# Substitutions in a nanobody against a RelE/StbE toxin

The target is a bacterial mRNA interferase toxin of the RelE/StbE family, from a type II toxin-antitoxin system.

Target sequence: MTRVDLSPIKKELYKLPSFIILKLYRWIDGVEKDGIEEMRKIPGFHDEPLKGKRSGTRSIRLNRSYRAIYSEHSENDLEIICIEEVNKHEY

Starting nanobody, numbered sequentially along the chain: QVQLVESVGGLVQPGDSLRLSCAASGPTFDDYSFAWFRQVPGKEREFVSHIFWFGTTLYADSVEGRFTISRDSAKRTVYLQMNTLAPEDTAAYYCAALSPVNIRRIFGGDYDSWGQGTLVTVSS

Here is the predicted structure of the unmutated complex.
Amino acid sequence: MTRVDLSPIKKELYKLPSFIILKLYRWIDGVEKDGIEEMRKIPGFHDEPLKGKRSGTRSIRLNRSYRAIYSEHSENDLEIICIEEVNKHEY
Amino acid sequence: QVQLVESVGGLVQPGDSLRLSCAASGPTFDDYSFAWFRQVPGKEREFVSHIFWFGTTLYADSVEGRFTISRDSAKRTVYLQMNTLAPEDTAAYYCAALSPVNIRRIFGGDYDSWGQGTLVTVSS
Repeated sequence: MTRVDLSPIKKELYKLPSFIILKLYRWIDGVEKDGIEEMRKIPGFHDEPLKGKRSGTRSIRLNRSYRAIYSEHSENDLEIICIEEVNKHEY
Repeated sequence: QVQLVESVGGLVQPGDSLRLSCAASGPTFDDYSFAWFRQVPGKEREFVSHIFWFGTTLYADSVEGRFTISRDSAKRTVYLQMNTLAPEDTAAYYCAALSPVNIRRIFGGDYDSWGQGTLVTVSS
């Protein structure tokens, strides 16, 4: 079983555009239904590991401007995907 | 815990409008998100719309542009305005409430509280 934990970003959700919130929650639904490995196969999310101080985390693209940063944890038979940040990426 | 009671639904013609309301009782209406789901007998409940405590709204693709969710703090009520109804909108409609501490899956059915459901029939 896989569960997504949004605790780190809950207070920031109000700052996000509705289309970003929609995209994020569709990803969350996919992760909990199909698992993170299946979700990583979806090219549109551009799931990739991060390096440096954020080593051990991964990012997905919600659109050209927004990314979500997540970490993975295991507790017994439960995989927990923790969403650490949702950031606007300036180009 | 929040308790939810939907308004009476109805029988309408294709193209008609109908407004559902959901009265919420219990502590702290303003802290909750709310949603509407619908269910055709023999099928799983289907997500229709969600409104966050901060006012942002989300819609299923099948209803976007036709349905509008809203909330009224003074009346402690959530609404679903359904325009341009079609036979495929026939279902039992349920309102649901979700505390911010549990917000992670808004499309699935993991809500804290559910109304009793109300039938909307769009004649064919």

All structures and binding changes here are computed predictions, not measurements.

## Mutant 1

Q: The starting design is the first reference. In its CDR2 loop, Phe54 rests against the target's Leu13, Tyr14 and Ile21. Is Phe54Tyr predicted to help binding, hurt it or be neutral?

A: It hurts badly, and the mutant cannot be placed on the target with confidence. Tyrosine adds only a hydroxyl, which may be hard to fit or to hydrogen-bond in this largely nonpolar patch.

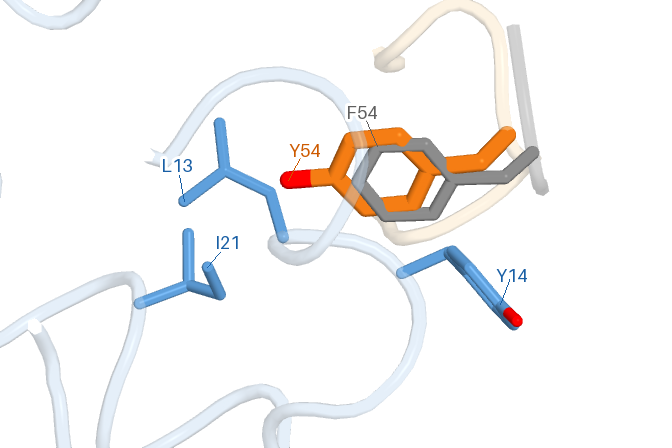
Phe54Tyr is shown near target Leu13, Tyr14 and Ile21, with the old side chain gray, the new one orange and the target's residues blue. These views use one predicted model apiece and draw its polar contacts as dashes; only those that persist from model to model count as bonds in the text.

## Mutant 2

Q: Besides Phe54 on that patch, the binder has Leu58 against target Ser18, Ile21 and Leu22. Its Arg104, in CDR3, touches target Arg3 and Leu6 and forms a salt bridge with Glu32. What is the predicted outcome of Phe54Thr + Leu58Met + Arg104Tyr?

A: A large reduction, with no reliable pose. Losing the ring at 54 and the charge at 104 could both matter, but the three effects cannot be separated.

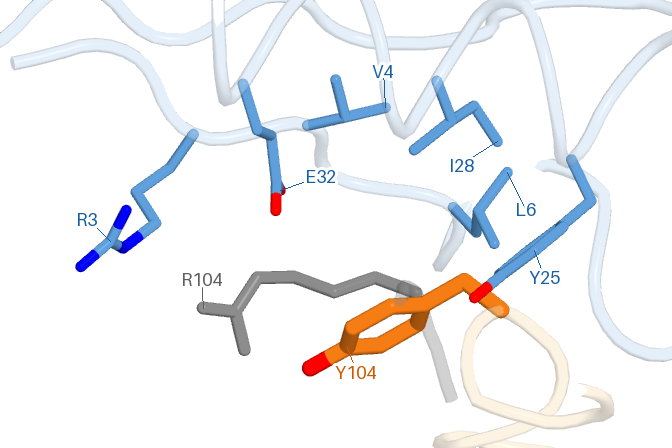
Arg104Tyr is shown with target residues including Arg3, Leu6 and Glu32.

## Mutant 3

Q: The binder's Ile103, in CDR3, leans on target Tyr25. Does Ile103Trp outperform the reference in modelled binding?

A: No, it falls far short. Trp103 lies against target Leu6 instead. Binder Thr56 gains target Ile21, but binder Leu58 loses target Ser18, and the salt bridge from binder Arg104 to target Glu32 breaks. The bulky indole probably shifts both loops.

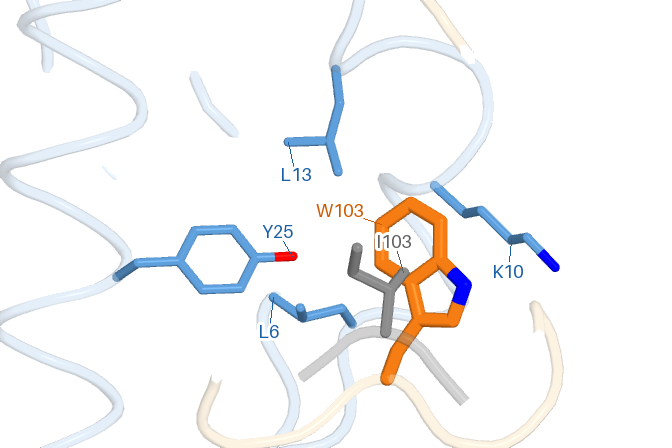
Ile103Trp is shown with target Leu6, Lys10, Leu13 and Tyr25.

## Mutant 4

Q: In the binder's CDR3, Ile106 contacts target Tyr25 and Gly108 grazes target Asp29, while Tyr59 in CDR2 has no lasting contact. Could Tyr59Asp + Ile106Phe + Gly108His boost predicted affinity?

A: No, it likely reduces it sharply, and no dependable complex emerges. Two larger side chains may crowd CDR3, although the new charge at 59 could also contribute.

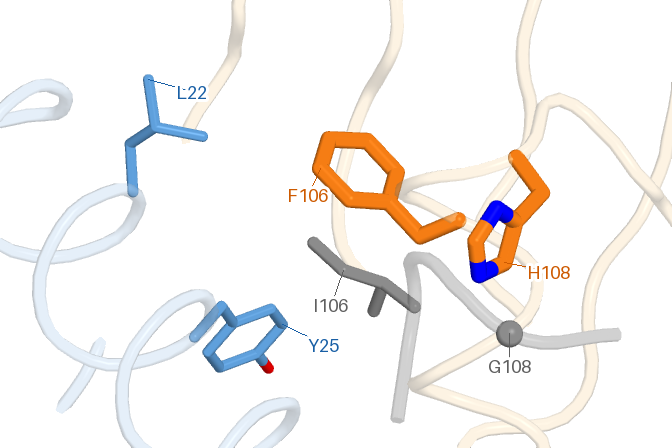
Ile106Phe and Gly108His are shown with target Leu22 and Tyr25.

## Mutant 5

Q: The binder's Arg105, in CDR3, forms a salt bridge with target Asp29 and lies along Glu32 and Lys33. Should Arg105Lys be avoided?

A: Yes, predicted binding drops. Lys105 finds no steady partner, and binder Phe52, Trp53 and Phe54 lose target Tyr25, Lys10 and Ile21, respectively. The charge is unchanged, so arginine's reach and broad, hydrogen-bonding guanidinium group seem to matter.

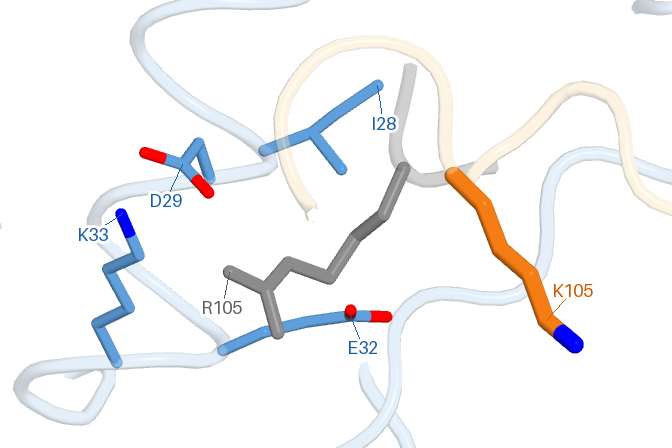
Arg105Lys is shown with target Ile28, Asp29, Glu32 and Lys33.

## Mutant 6

Q: The binder's Arg104 pairs with target Glu32 and touches Leu6, but also sits beside the target's positively charged Arg3. Does Arg104Trp help, hurt or leave predicted binding unchanged?

A: It hurts. Trp104 keeps only target Leu6. Binder Ile103 trades its packing against target Tyr25 for a backbone hydrogen bond, and binder Arg105 now approaches target Arg3. The salt bridge was apparently worth more than any repulsion removed.

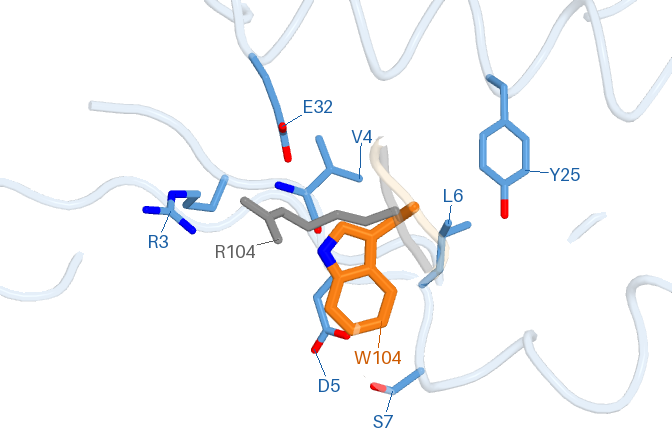
Arg104Trp is shown with target residues including Arg3, Leu6, Tyr25 and Glu32.

## Mutant 7

Q: The binder's Thr57, in CDR2, only brushes target Ser18. What is the predicted binding outcome of Thr57Ser?

A: An improvement, and this mutant becomes the reference. Ser57 touches target Ser18 just as lightly, so the contacts do not explain why removing a methyl group helps.

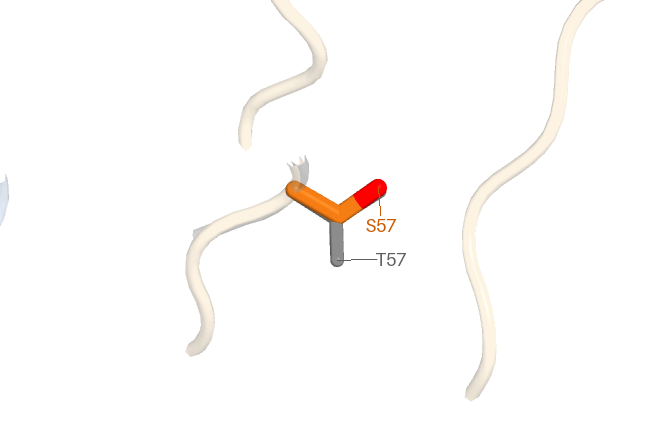
Thr57Ser is shown, with no target residue near enough to draw.

## Mutant 8

Q: The binder's Phe54 still covers target Leu13, Tyr14 and Ile21, its Leu58 meets target Ser18, Ile21 and Leu22, and its Arg104 reaches past target Arg3 to pair with Glu32. Is Phe54Ile + Leu58Tyr + Arg104His expected to outperform the reference?

A: No, it does much worse and has no trustworthy pose. Both nonpolar contacts change shape, and histidine, short and mostly uncharged, is unlikely to keep the salt bridge. No single substitution can be blamed.

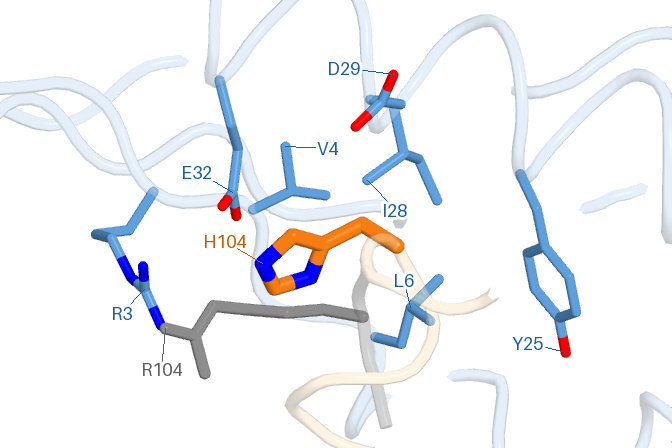
Arg104His is shown with target residues including Arg3, Leu6 and Glu32.

## Mutant 9

Q: The binder's Ile106 sits against the ring of target Tyr25, a helical turn from target Asp29. Could Ile106Arg raise the computed affinity?

A: No, it lowers it steeply, leaving the binder's placement uncertain. A long, charged side chain probably cannot replace compact nonpolar packing, even with acidic residues nearby.

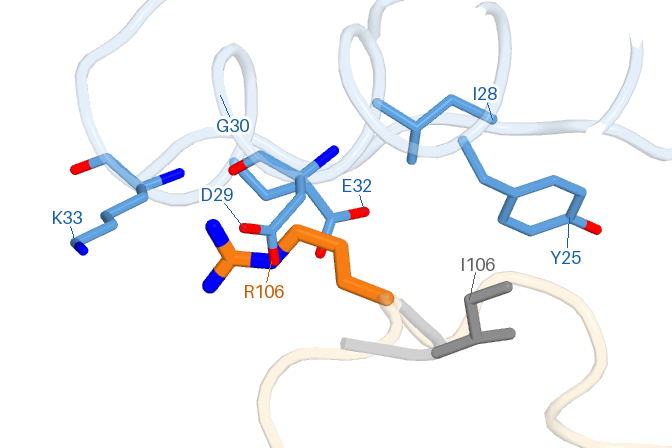
Ile106Arg is overlaid on the reference pose, with target residues including Tyr25, Asp29 and Glu32.

## Mutant 10

Q: In the binder's CDR3, Pro100 makes a backbone hydrogen bond to target Lys10, Ile103 touches target Lys10 and Tyr25, and Asp110 has no stable contact. Should Pro100Ser + Ile103Phe + Asp110Asn be avoided?

A: No, predicted binding improves, and all three join Ser57 in the reference. Ser100 keeps the hydrogen bond, and Asn110 still has no regular partner. Phe103 nestles against target Leu6, Lys10 and Leu13 and makes a backbone hydrogen bond to Tyr25. A phenyl ring may fill a space that tryptophan overfilled, but its contribution is not isolated from the other two.

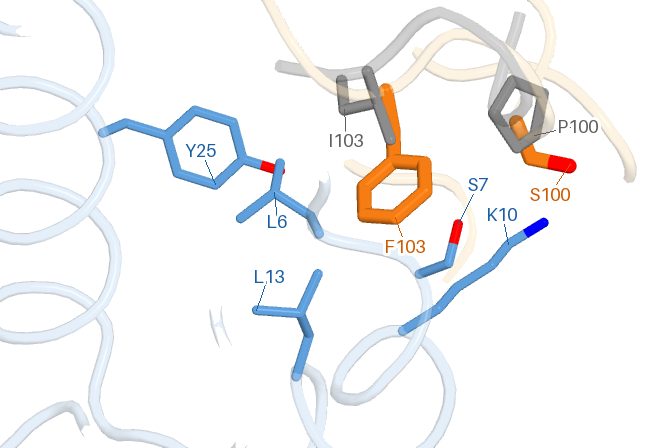
Ile103Phe and Pro100Ser are shown with target Leu6, Ser7, Lys10, Leu13 and Tyr25.

## Mutant 11

Q: The binder's Ile106 remains against target Tyr25. Is Ile106Asp helpful, harmful or neutral for predicted binding?

A: Very harmful, with no convincing docked arrangement. Both charges have now failed here, which suggests that this contact needs a nonpolar side chain.

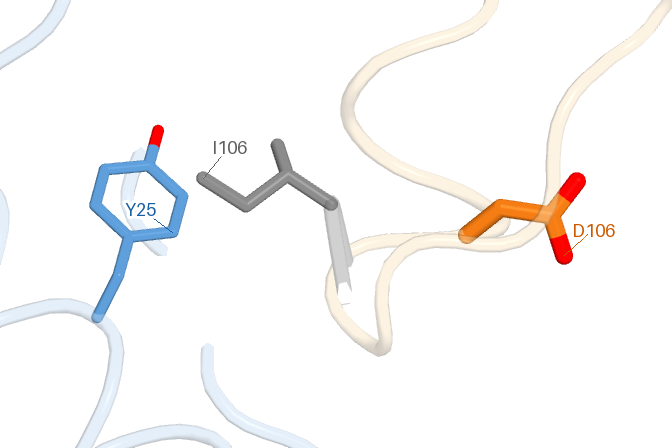
Ile106Asp is overlaid on the reference pose beside target Tyr25.

## Mutant 12

Q: The binder's Leu58 spans target Ser18, Ile21 and Leu22. What does Leu58Pro do to modelled binding?

A: It causes a large reduction. Pro58 reaches only target Leu22, and a new backbone hydrogen bond from binder Ser57 to target Ser18 does not compensate. Proline covers less of the helix and, with its constrained backbone, may also distort CDR2.

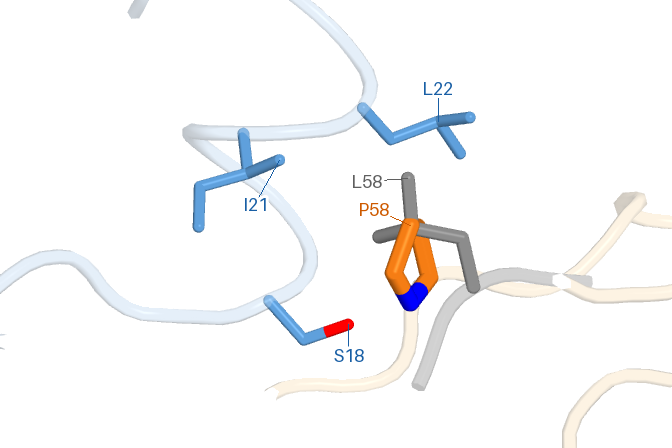
Leu58Pro is shown with target Ser18, Ile21 and Leu22.

## Mutant 13

Q: The binder's Phe52, in CDR2, presses on target Ile21 and Tyr25. Does Phe52Tyr beat the reference in predicted binding?

A: No, it trails far behind, and no clear pose is found. As at position 54, the added hydroxyl probably lacks either room or a polar partner.

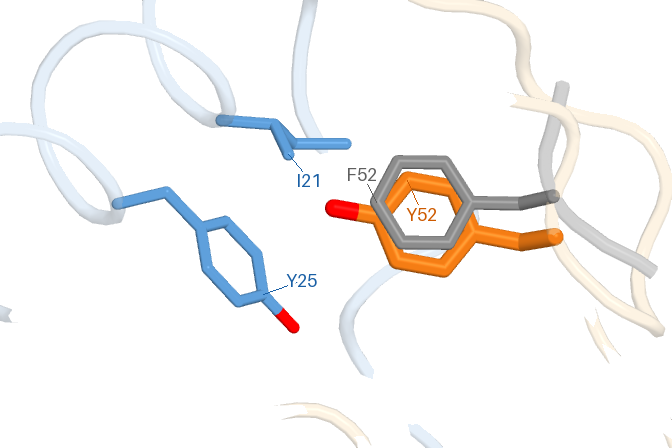
Phe52Tyr is shown with target Ile21 and Tyr25.

## Mutant 14

Q: The binder's Phe107, in CDR3, lies across target Leu22, Tyr25, Arg26 and Asp29. Could Phe107Met strengthen predicted binding?

A: No, it likely weakens it greatly. Met107 keeps target Leu22 and Arg26 but loses Tyr25 and Asp29. Hydrophobicity alone seems insufficient, since a thin, flexible chain covers the helix less fully than a flat ring.

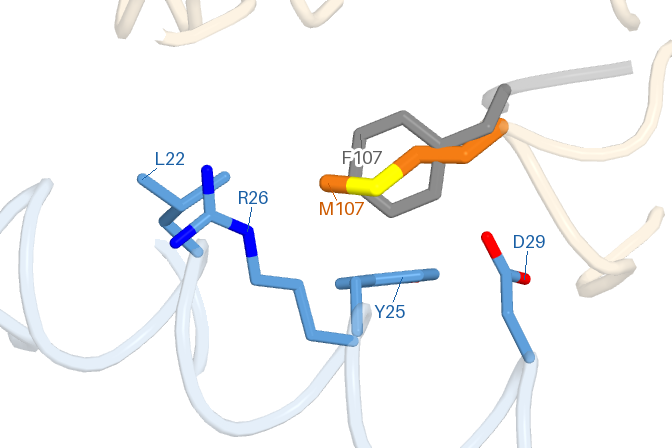
Phe107Met is shown with target Leu22, Tyr25, Arg26 and Asp29.

## Mutant 15

Q: The binder's Ser57 makes only glancing contact with target Ser18. Should Ser57Asn be avoided?

A: Yes, computed binding falls. Asn57 makes the same faint contact, so the interface offers no explanation. Serine's advantage over both threonine and asparagine may reflect a preference for small size within the binder itself.

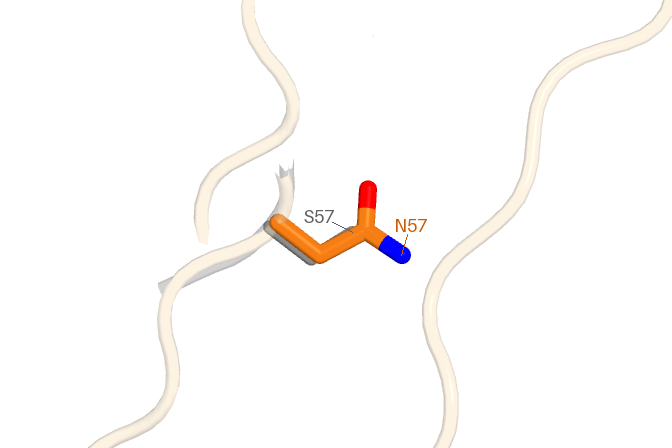
Ser57Asn is shown, with no target residue within drawing range.

## Mutant 16

Q: The binder's Phe54 contacts target Leu13, Tyr14 and Ile21, its Leu58 contacts target Ser18, Ile21 and Leu22, and its Phe107 covers the target helix from Leu22 to Asp29. Is Phe54Ser + Leu58Tyr + Phe107Ile predicted to help, hurt or make no difference?

A: It hurts severely, and the complex cannot be modelled reliably. Removing two phenyl rings probably strips away much of the packing, while the effect of Tyr58 alone is unknown.

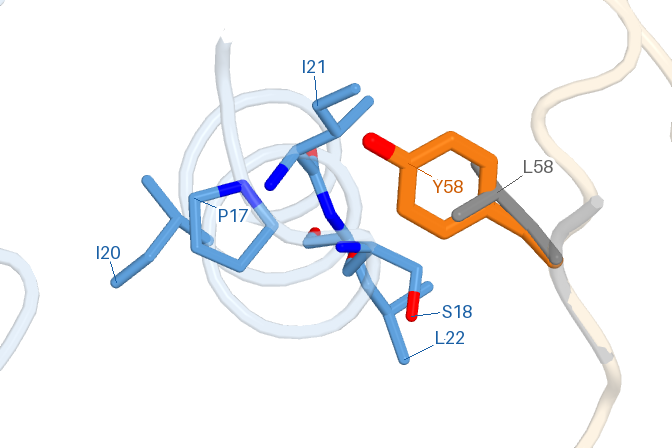
Leu58Tyr is overlaid on the reference pose, with target residues including Ser18, Ile21 and Leu22.

## Mutant 17

Q: The binder's Arg104 now runs along target Arg3, Val4 and Leu6 and still pairs with Glu32. What is the expected binding outcome of Arg104Gly?

A: A reduction. Gly104 merely skims target Tyr25. Binder Phe103 gains target Ser7 but loses Leu13 and its hydrogen bond to Tyr25. Binder Leu58 leaves target Ser18, while binder Arg105 settles against target Asp29. Beyond supplying a salt bridge, Arg104 may help hold the loop in position.

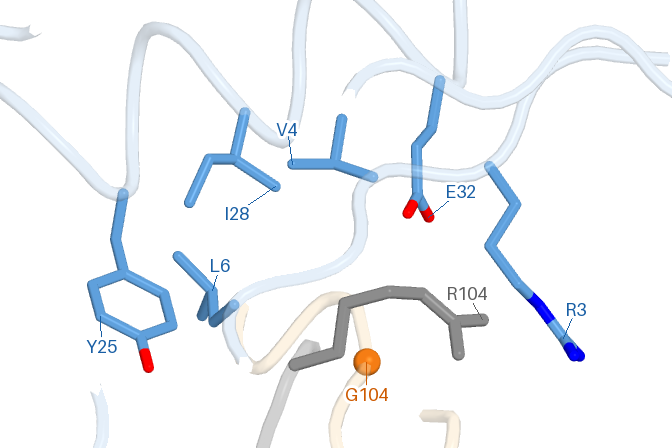
Arg104Gly is shown with target residues including Arg3, Val4, Leu6, Tyr25 and Glu32.

## Mutant 18

Q: The binder's Leu58 still rests on target Ser18, Ile21 and Leu22. Is Leu58Val predicted to bind better than the reference?

A: Yes, it outperforms the reference and replaces it. Val58 touches the same residues, so the contacts alone do not account for the gain. A shorter, less flexible side chain may fit this surface more easily.

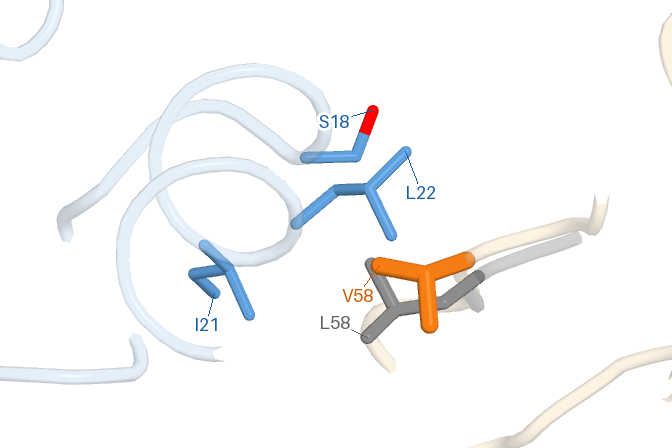
Leu58Val is shown with target Ser18, Ile21 and Leu22.

## What this target wants from a binder

The best design is mutant 18, which carries Thr57Ser + Leu58Val + Pro100Ser + Ile103Phe + Asp110Asn. Its interface is modelled with confidence, and its predicted binding is far better than that of the starting design.

Final sequence: QVQLVESVGGLVQPGDSLRLSCAASGPTFDDYSFAWFRQVPGKEREFVSHIFWFGTSVYADSVEGRFTISRDSAKRTVYLQMNTLAPEDTAAYYCAALSSVNFRRIFGGNYDSWGQGTLVTVSS

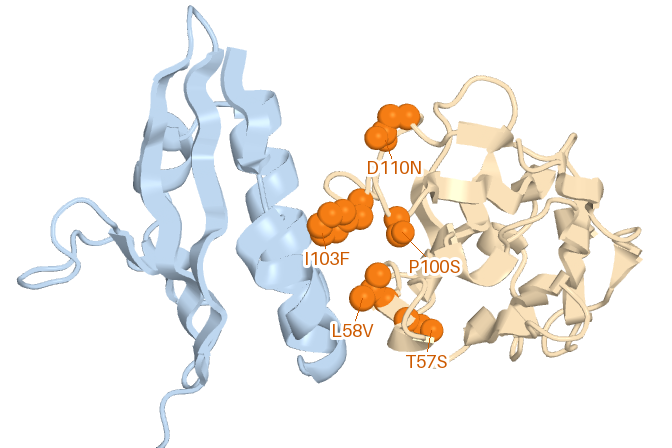
The final complex is shown with the target pale blue, the binder pale orange and the side chains that differ from the start as orange spheres.

The predictions favor a close-fitting nonpolar surface over the target's helices, especially around Ile21, Leu22 and Tyr25. On the binder, that means phenylalanine at 52, 54 and 107, isoleucine at 106, and valine in preference to leucine at 58. Binder Trp53 and Thr56 also make contact, but their alternatives are untested.

Beside that surface, the predictions favor arginine at binder positions 104 and 105, facing the target's Glu32 and Asp29. They also prefer serine at 57. Phenylalanine at 103, against target Leu6, Lys10 and Leu13, is supported only together with binder Ser100 and Asn110.

They argue against tyrosine at 52 or 54, either charge at 106, proline at 58, tryptophan at 103, methionine at 107, and replacing either arginine, even with lysine at 105.